Mutating a nanobody against a DUF2493 protein

The target is a DUF2493 domain-containing protein from Cytophagales: MQIFICIFTIETDKNTMKTALLASRHLTKPEHYEKIKVALQELGTTHVLHGAEGAGKEHAQTWAKETGNAETGYAPDWSTHGRAAGPIRGKKLIADADNCLALWDGKSPGTRHELAEARRQGKRVKLLLE

The binder starts as this nanobody: QVQLQESGGGLVQAGGSLRLSCAASGRIYKILLMGWYRQAPGKERELVATIKSNGRIDYADSVRGRFTIARDNAKNTVYLQMNSLNPEDTAVYYCNAIVQLGPTWDYDDYWGQGTQVTVSS

Predicted structure:
Amino acid sequence: MQIFICIFTIETDKNTMKTALLASRHLTKPEHYEKIKVALQELGTTHVLHGAEGAGKEHAQTWAKETGNAETGYAPDWSTHGRAAGPIRGKKLIADADNCLALWDGKSPGTRHELAEARRQGKRVKLLLE
Amino acid sequence: QVQLQESGGGLVQAGGSLRLSCAASGRIYKILLMGWYRQAPGKERELVATIKSNGRIDYADSVRGRFTIARDNAKNTVYLQMNSLNPEDTAVYYCNAIVQLGPTWDYDDYWGQGTQVTVSS
Repeated sequence: MQIFICIFTIETDKNTMKTALLASRHLTKPEHYEKIKVALQELGTTHVLHGAEGAGKEHAQTWAKETGNAETGYAPDWSTHGRAAGPIRGKKLIADADNCLALWDGKSPGTRHELAEARRQGKRVKLLLE
Repeated sequence: QVQLQESGGGLVQAGGSLRLSCAASGRIYKILLMGWYRQAPGKERELVATIKSNGRIDYADSVRGRFTIARDNAKNTVYLQMNSLNPEDTAVYYCNAIVQLGPTWDYDDYWGQGTQVTVSS
């Protein structure tokens, strides 16, 4: 009886996939969304986590509406953390994810920092350079 | 796994030119981005120029029109042609590369050791 429950639990875990969407804030074009959509499908994503701002928020919300899947925004707490609010938010966002999808313009330091944080946490990252 | 070797730095008088080179070597599946950053004494490292595998180029405003980045994909090498140099261009110049290490989505971020550029008045 216990063995069968363990087997089903393992299969249930594989049916839930949370992806942190780490996007440079200005990459809002429809072609950016299409690349995100393909990548999220390849990752098997059922839930997008995002930073509650910029292109990451816009793309995640569009994706969730189109697919019926979930999205969750992580807003920075400026009143508590001041200038550290962004990095603290990013660290928690990445920690809660199973993997990461980054959409990076190749220069934005915020996205570069998030890529480094994802690597520090041992998360797999799919990188889309735009 | 990957090493970046800069060359071409040195001392030059204002108005002069230098050409920096950076060759990437090691286990490389695909170079996604190469670029140049610089750091002057007492200042933070700043972007100078990048070139992506799709050919898209970005420049810092302070160097646009004077510096040109180019890439030789066959040699995994990036160049920075620096013209009309002025003393404010004096800095250590660092090569940067984002390298895909295999056919999966593994990548890593690499930096060179830096090459000094000094522009005298």

The site combines a largely hydrophobic set of target strand residues (W104, V125, L127, L129), a loop running through D105, G106 and K107, and a helix bearing R112, L115 and R119. The nanobody's CDR1 and CDR2 meet the loop and the end of the target chain. Its CDR3 reaches the strands and helix, with binder W105 resting against target L43, R124, V125 and K126. Numbering is sequential along each chain and follows no antibody scheme.

Each candidate is built on the best design so far, called the parent. All the structures, and every gain, loss or tie, are computed estimates and have not been measured.

The first candidate is R56L, in CDR2, where the binder's arginine hydrogen-bonds to the backbone of target E130. Predicted affinity stays about level, and the parent is kept. The leucine finds no lasting contact, and binder K52 stops leaning on E130, so these interactions appear dispensable here.

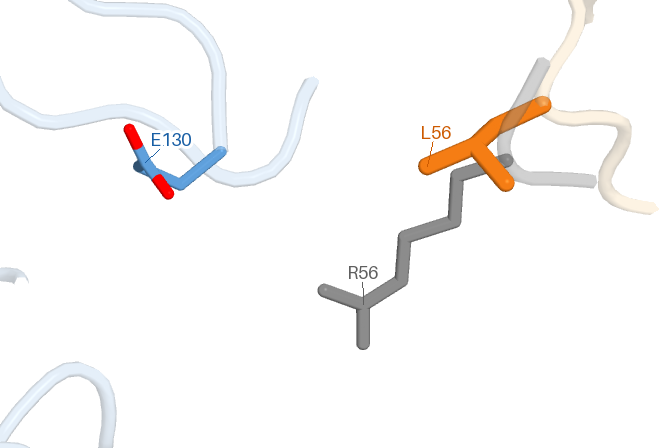
R56L near target E130, with the old side chain gray, the new one orange and target residues blue. In every panel, a dashed line is a polar contact in that particular model; a bond that most other predictions lack is treated as absent in the text.

Next come N96S and Y107R in CDR3. N96 hydrogen-bonds to target R112, and Y107 lies against target V125 and L127. With both introduced, binding is expected to weaken sharply. The nanobody cannot be placed reliably, so its new contacts are unknown. A charge may suit that hydrophobic surface poorly, though either mutation could be responsible.

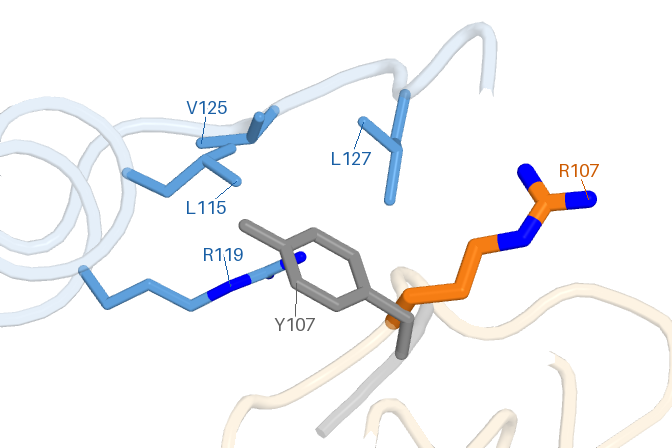
Y107R with target L115, R119, V125 and L127.

Y107N with D109G replaces the same tyrosine and the CDR3 aspartate that forms a salt bridge with target R112. This candidate is predicted to bind far less tightly than the parent. No dependable bound structure emerges, plausibly because a ring and a charge pair disappear together.

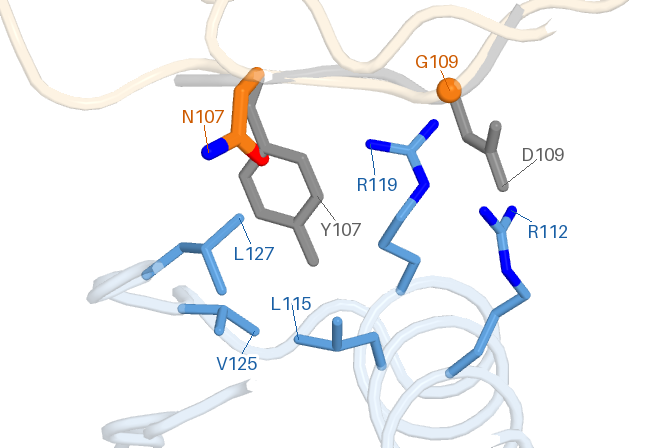
Y107N and D109G overlaid on the parent's pose, with target R112, L115, R119, V125 and L127.

L32I with Y107E changes a CDR1 leucine touching target L129 and makes the residue over V125 and L127 acidic. The candidate is dropped, with much worse modelled binding. Its position on the target is uncertain. Positive, neutral polar and negative replacements for Y107 have now fared alike, suggesting that the ring matters, although each came with another mutation.

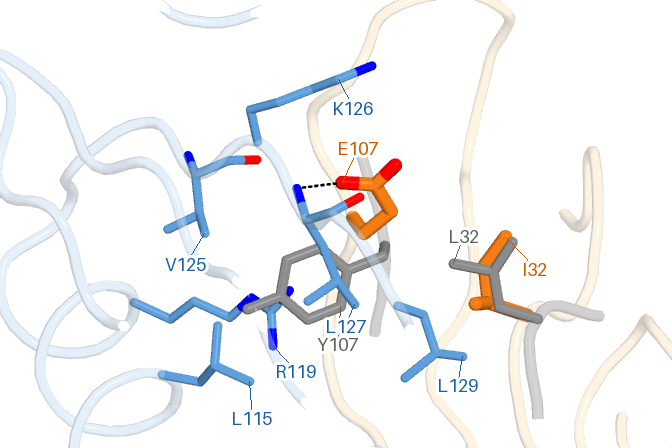
Y107E and L32I with target L115, R119, V125, K126, L127 and L129.

K52N shortens a CDR2 lysine that hydrogen-bonds to the backbone of target D105 and rests against E130. Predicted affinity decreases. The asparagine only grazes target L129 and E130. Nearby, binder L33 shifts from G106 and L129 to W104, binder I98 loses W104, and binder R56 comes close to the similarly charged target K107. Lysine's reach to the backbone probably helps hold this region in register.

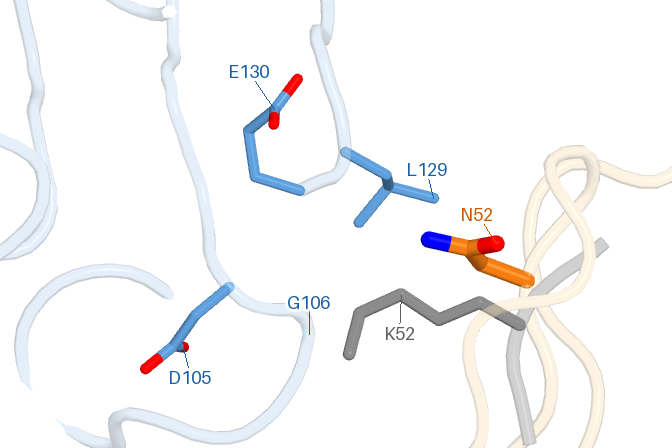
K52N with target D105, G106, L129 and E130.

R56T and D109N alter the binder's partners for the target's E130 backbone and R112 side chain. If we introduce both, we see looser computed binding. T56 has no stable contact, though binder K52 picks up a hydrogen bond to the E130 backbone. N109 hydrogen-bonds to R112 but cannot form a salt bridge. Since losing R56 was tolerated earlier, the missing negative charge is the likelier cause.

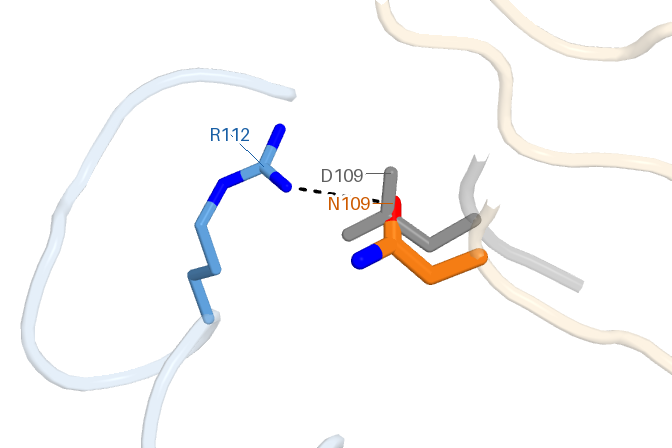
D109N beside target R112.

R56K and Y107F swap the arginine at target E130 for lysine and remove the hydroxyl from the ring on V125 and L127. Predicted affinity improves, and this becomes the parent. Both new residues keep the old contacts, while binder L32 loses target L129. A less polar ring may suit the hydrophobic patch, but the contacts do not explain the gain or separate the mutations.

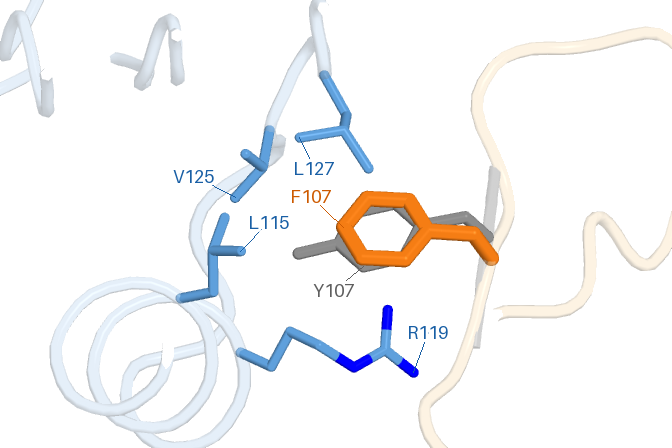
Y107F with target L115, R119, V125 and L127.

L33G removes a CDR1 side chain lying against target G106 and L129, and L101R changes a CDR3 residue with no lasting target contact. With this pair, binding is expected to weaken. G33 only brushes L129, and R101 stays unengaged. Binder K52, I98 and F107 gain packing against D105, L129 and L115 respectively, but binder D58 loses its packing against K107 and N96 its hydrogen bond to R112. Glycine may leave a gap or loosen CDR1, though the arginine could also contribute.

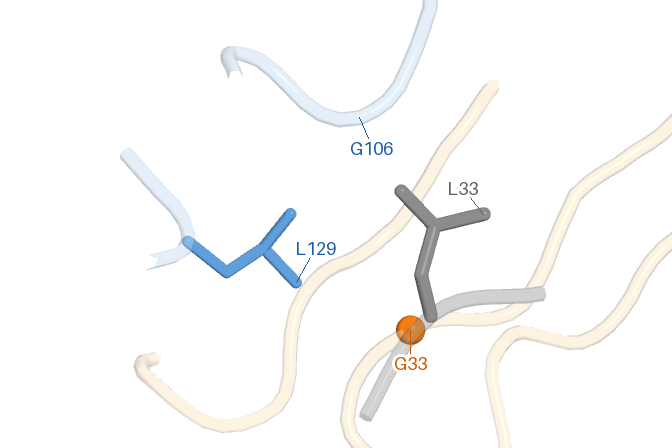
L33G with target G106 and L129.

L33Q, Q100L and L101H revisit the leucine on target G106 and L129, along with CDR3 positions that have no steady hold on the target. This candidate is predicted to bind more tightly, and all three mutations carry forward. Q33 sits against G106 and hydrogen-bonds to its backbone, binder I98 takes up L129, and L100 and H101 remain unengaged. The D58 packing and N96 hydrogen bond vanish here too, so neither seems essential. Glutamine's bond to the loop backbone is an appealing explanation, but it is not tested alone.

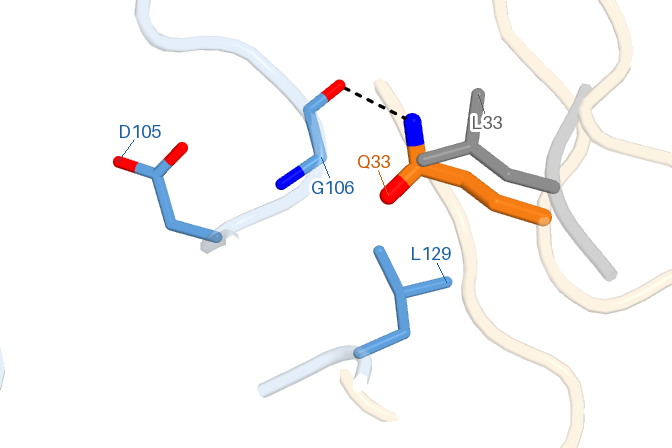
L33Q with target D105, G106 and L129.

Q33L, H101L and F107Y restore starting residues. In the parent, Q33 bonds to target G106, H101 has no regular partner, and F107 covers target L115, V125 and L127. The candidate is set aside, with worse predicted binding. L33 touches G106 and L129 without the hydrogen bond, L101 stays free, and Y107 keeps the ring's contacts. The D58 packing and N96 bond return, while I98 leaves L129. This fits a benefit from Q33, F107 or both, without ruling out H101.

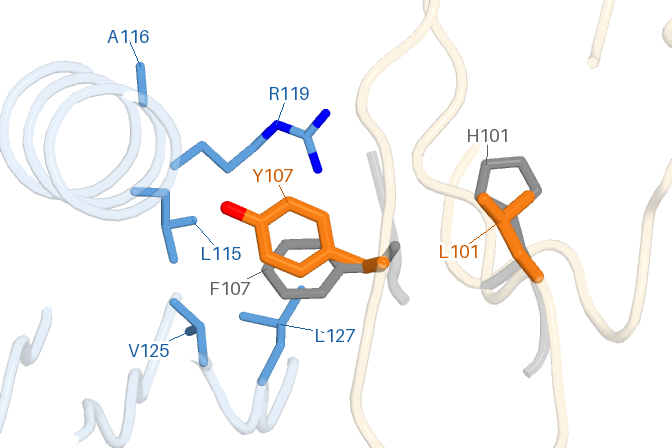
F107Y and H101L with target L115, A116, R119, V125 and L127.

D58A and D109Q neutralize the binder aspartates that form salt bridges with target K107 and R112. Computed affinity falls steeply. A58 hardly reaches K107, while Q109 lies against W104 and R112 and hydrogen-bonds to the latter. As with D109N, a neutral amide seems a poor substitute for the charge, though the loss at position 58 may matter as much.

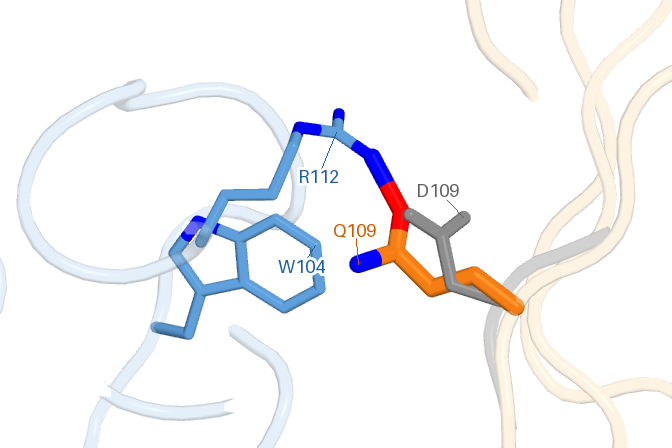
D109Q with target W104 and R112.

I98R and F107Y change the CDR3 isoleucine on target W104 and L129 and the ring on L115, V125 and L127. Introducing them gives far looser predicted binding, and no trustworthy arrangement of the complex. Earlier designs dock with tyrosine at 107, so suspicion falls mainly on pushing a long, charged arginine into a hydrophobic spot.

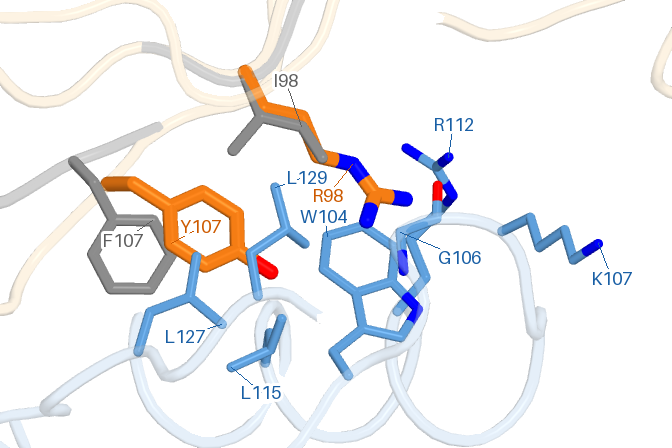
F107Y and I98R overlaid on the parent's pose, with target W104, G106, K107, R112, L115, L127 and L129.

D108G removes a CDR3 aspartate that lies against target R119 and forms a salt bridge with it. Predicted affinity improves, making this the new parent. The glycine has no steady target contact, so the contacts alone do not explain the result. Perhaps the salt bridge barely repaid the cost of shedding water, or glycine lets the loop settle more comfortably around F107.

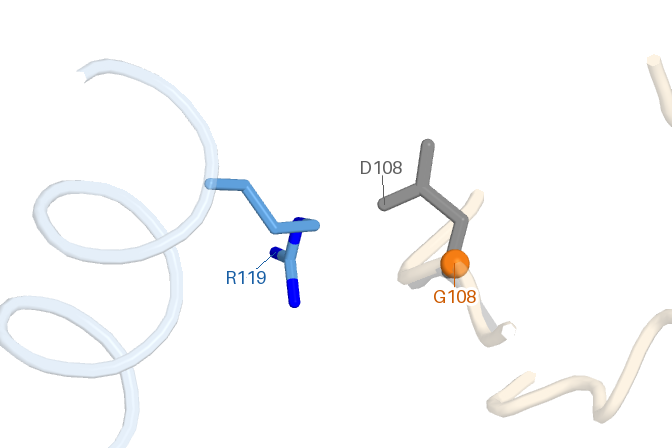
D108G beside target R119.

K52H and N96G replace the lysine that bonds to target D105 and touches L129 and E130, plus an asparagine that now only skims target R112. With both in place, binding is expected to weaken greatly. The modelled complex is too uncertain to read. Histidine may fall short of the D105 backbone, as asparagine did, and glycine could also unsettle the base of CDR3.

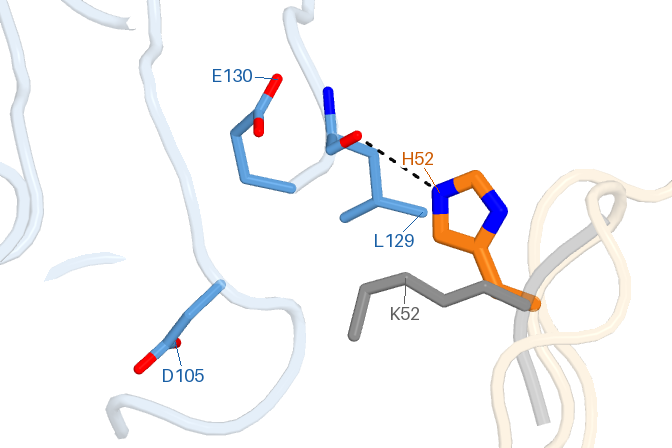
K52H with target D105, L129 and E130.

L32F, F107H and D109L change the leucine now back against target L129, the ring spanning L115, R119, V125 and L127, and the aspartate paired with R112. This candidate is predicted to bind much less tightly than the parent. It has no reliable docked position. A more polar ring and a lost salt bridge would fit earlier results, but the three effects cannot be separated.

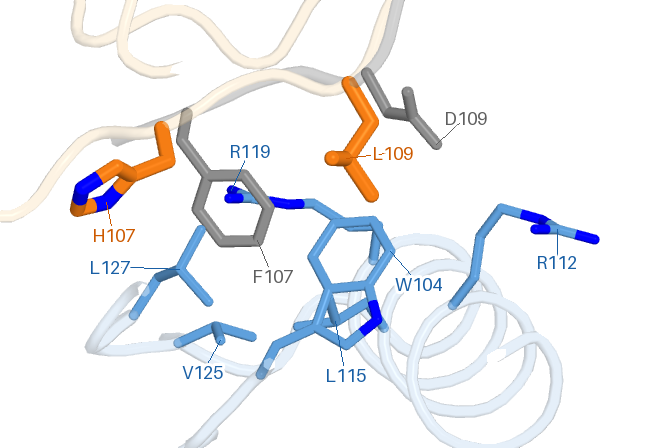
F107H and D109L with target W104, R112, L115, R119, V125 and L127.

K52F puts an aromatic ring in place of the lysine that meets target D105, L129 and E130. The candidate is dropped, as modelled binding is worse. F52 still touches L129 and E130 but cannot hydrogen-bond to the D105 backbone, and binder F107 loses target L115. Packing alone apparently does not replace what lysine offers.

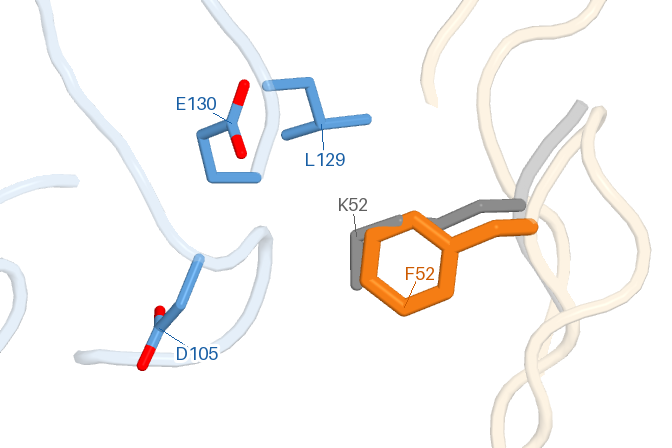
K52F with target D105, L129 and E130.

The best design is the D108G candidate, which carries L33Q, R56K, Q100L, L101H, Y107F and D108G. It is predicted to bind far better than the starting nanobody, with a confidently modelled interface.

Its sequence is: QVQLQESGGGLVQAGGSLRLSCAASGRIYKILQMGWYRQAPGKERELVATIKSNGKIDYADSVRGRFTIARDNAKNTVYLQMNSLNPEDTAVYYCNAIVLHGPTWDFGDYWGQGTQVTVSS

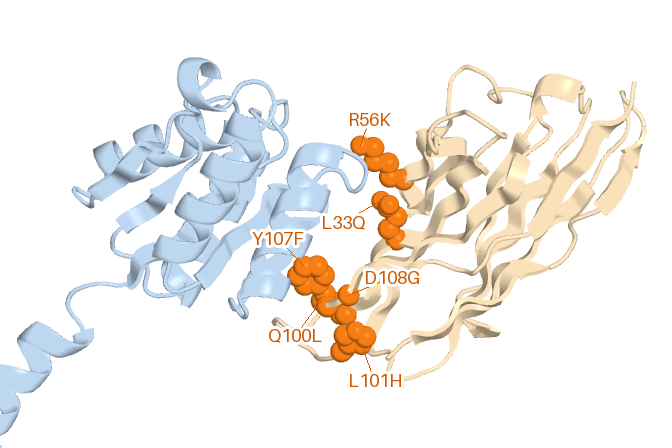
The final complex, with the target pale blue, the binder pale orange and side chains that differ from the start as orange spheres.

Against this target, the predictions favor hydrophobic side chains over the strands: binder I98 on W104, L32 on L129, and a ring at 107, probably best as phenylalanine, across V125, L127 and the adjoining helix. Binder W105 also covers this region, though it is never varied. Along the target's loop they favor long hydrogen-bond donors, with binder K52 reaching the backbone of D105 and Q33 that of G106. They also favor acidic partners for target K107 and R112, supplied by binder D58 and D109, with framework L47 beside K107 and Y37 and W111 beside R112.

The changes to avoid are charged or strongly polar residues at binder 107, arginine at 98, glycine at 33, replacing K52, and neutralizing D58 and D109. Of these, only K52 is tested alone, so the rest are inferences from combined mutations. Some polar contacts appear optional: position 56 can give up its hydrogen bond with little predicted change, and glycine at 108 is favored over an aspartate paired with target R119.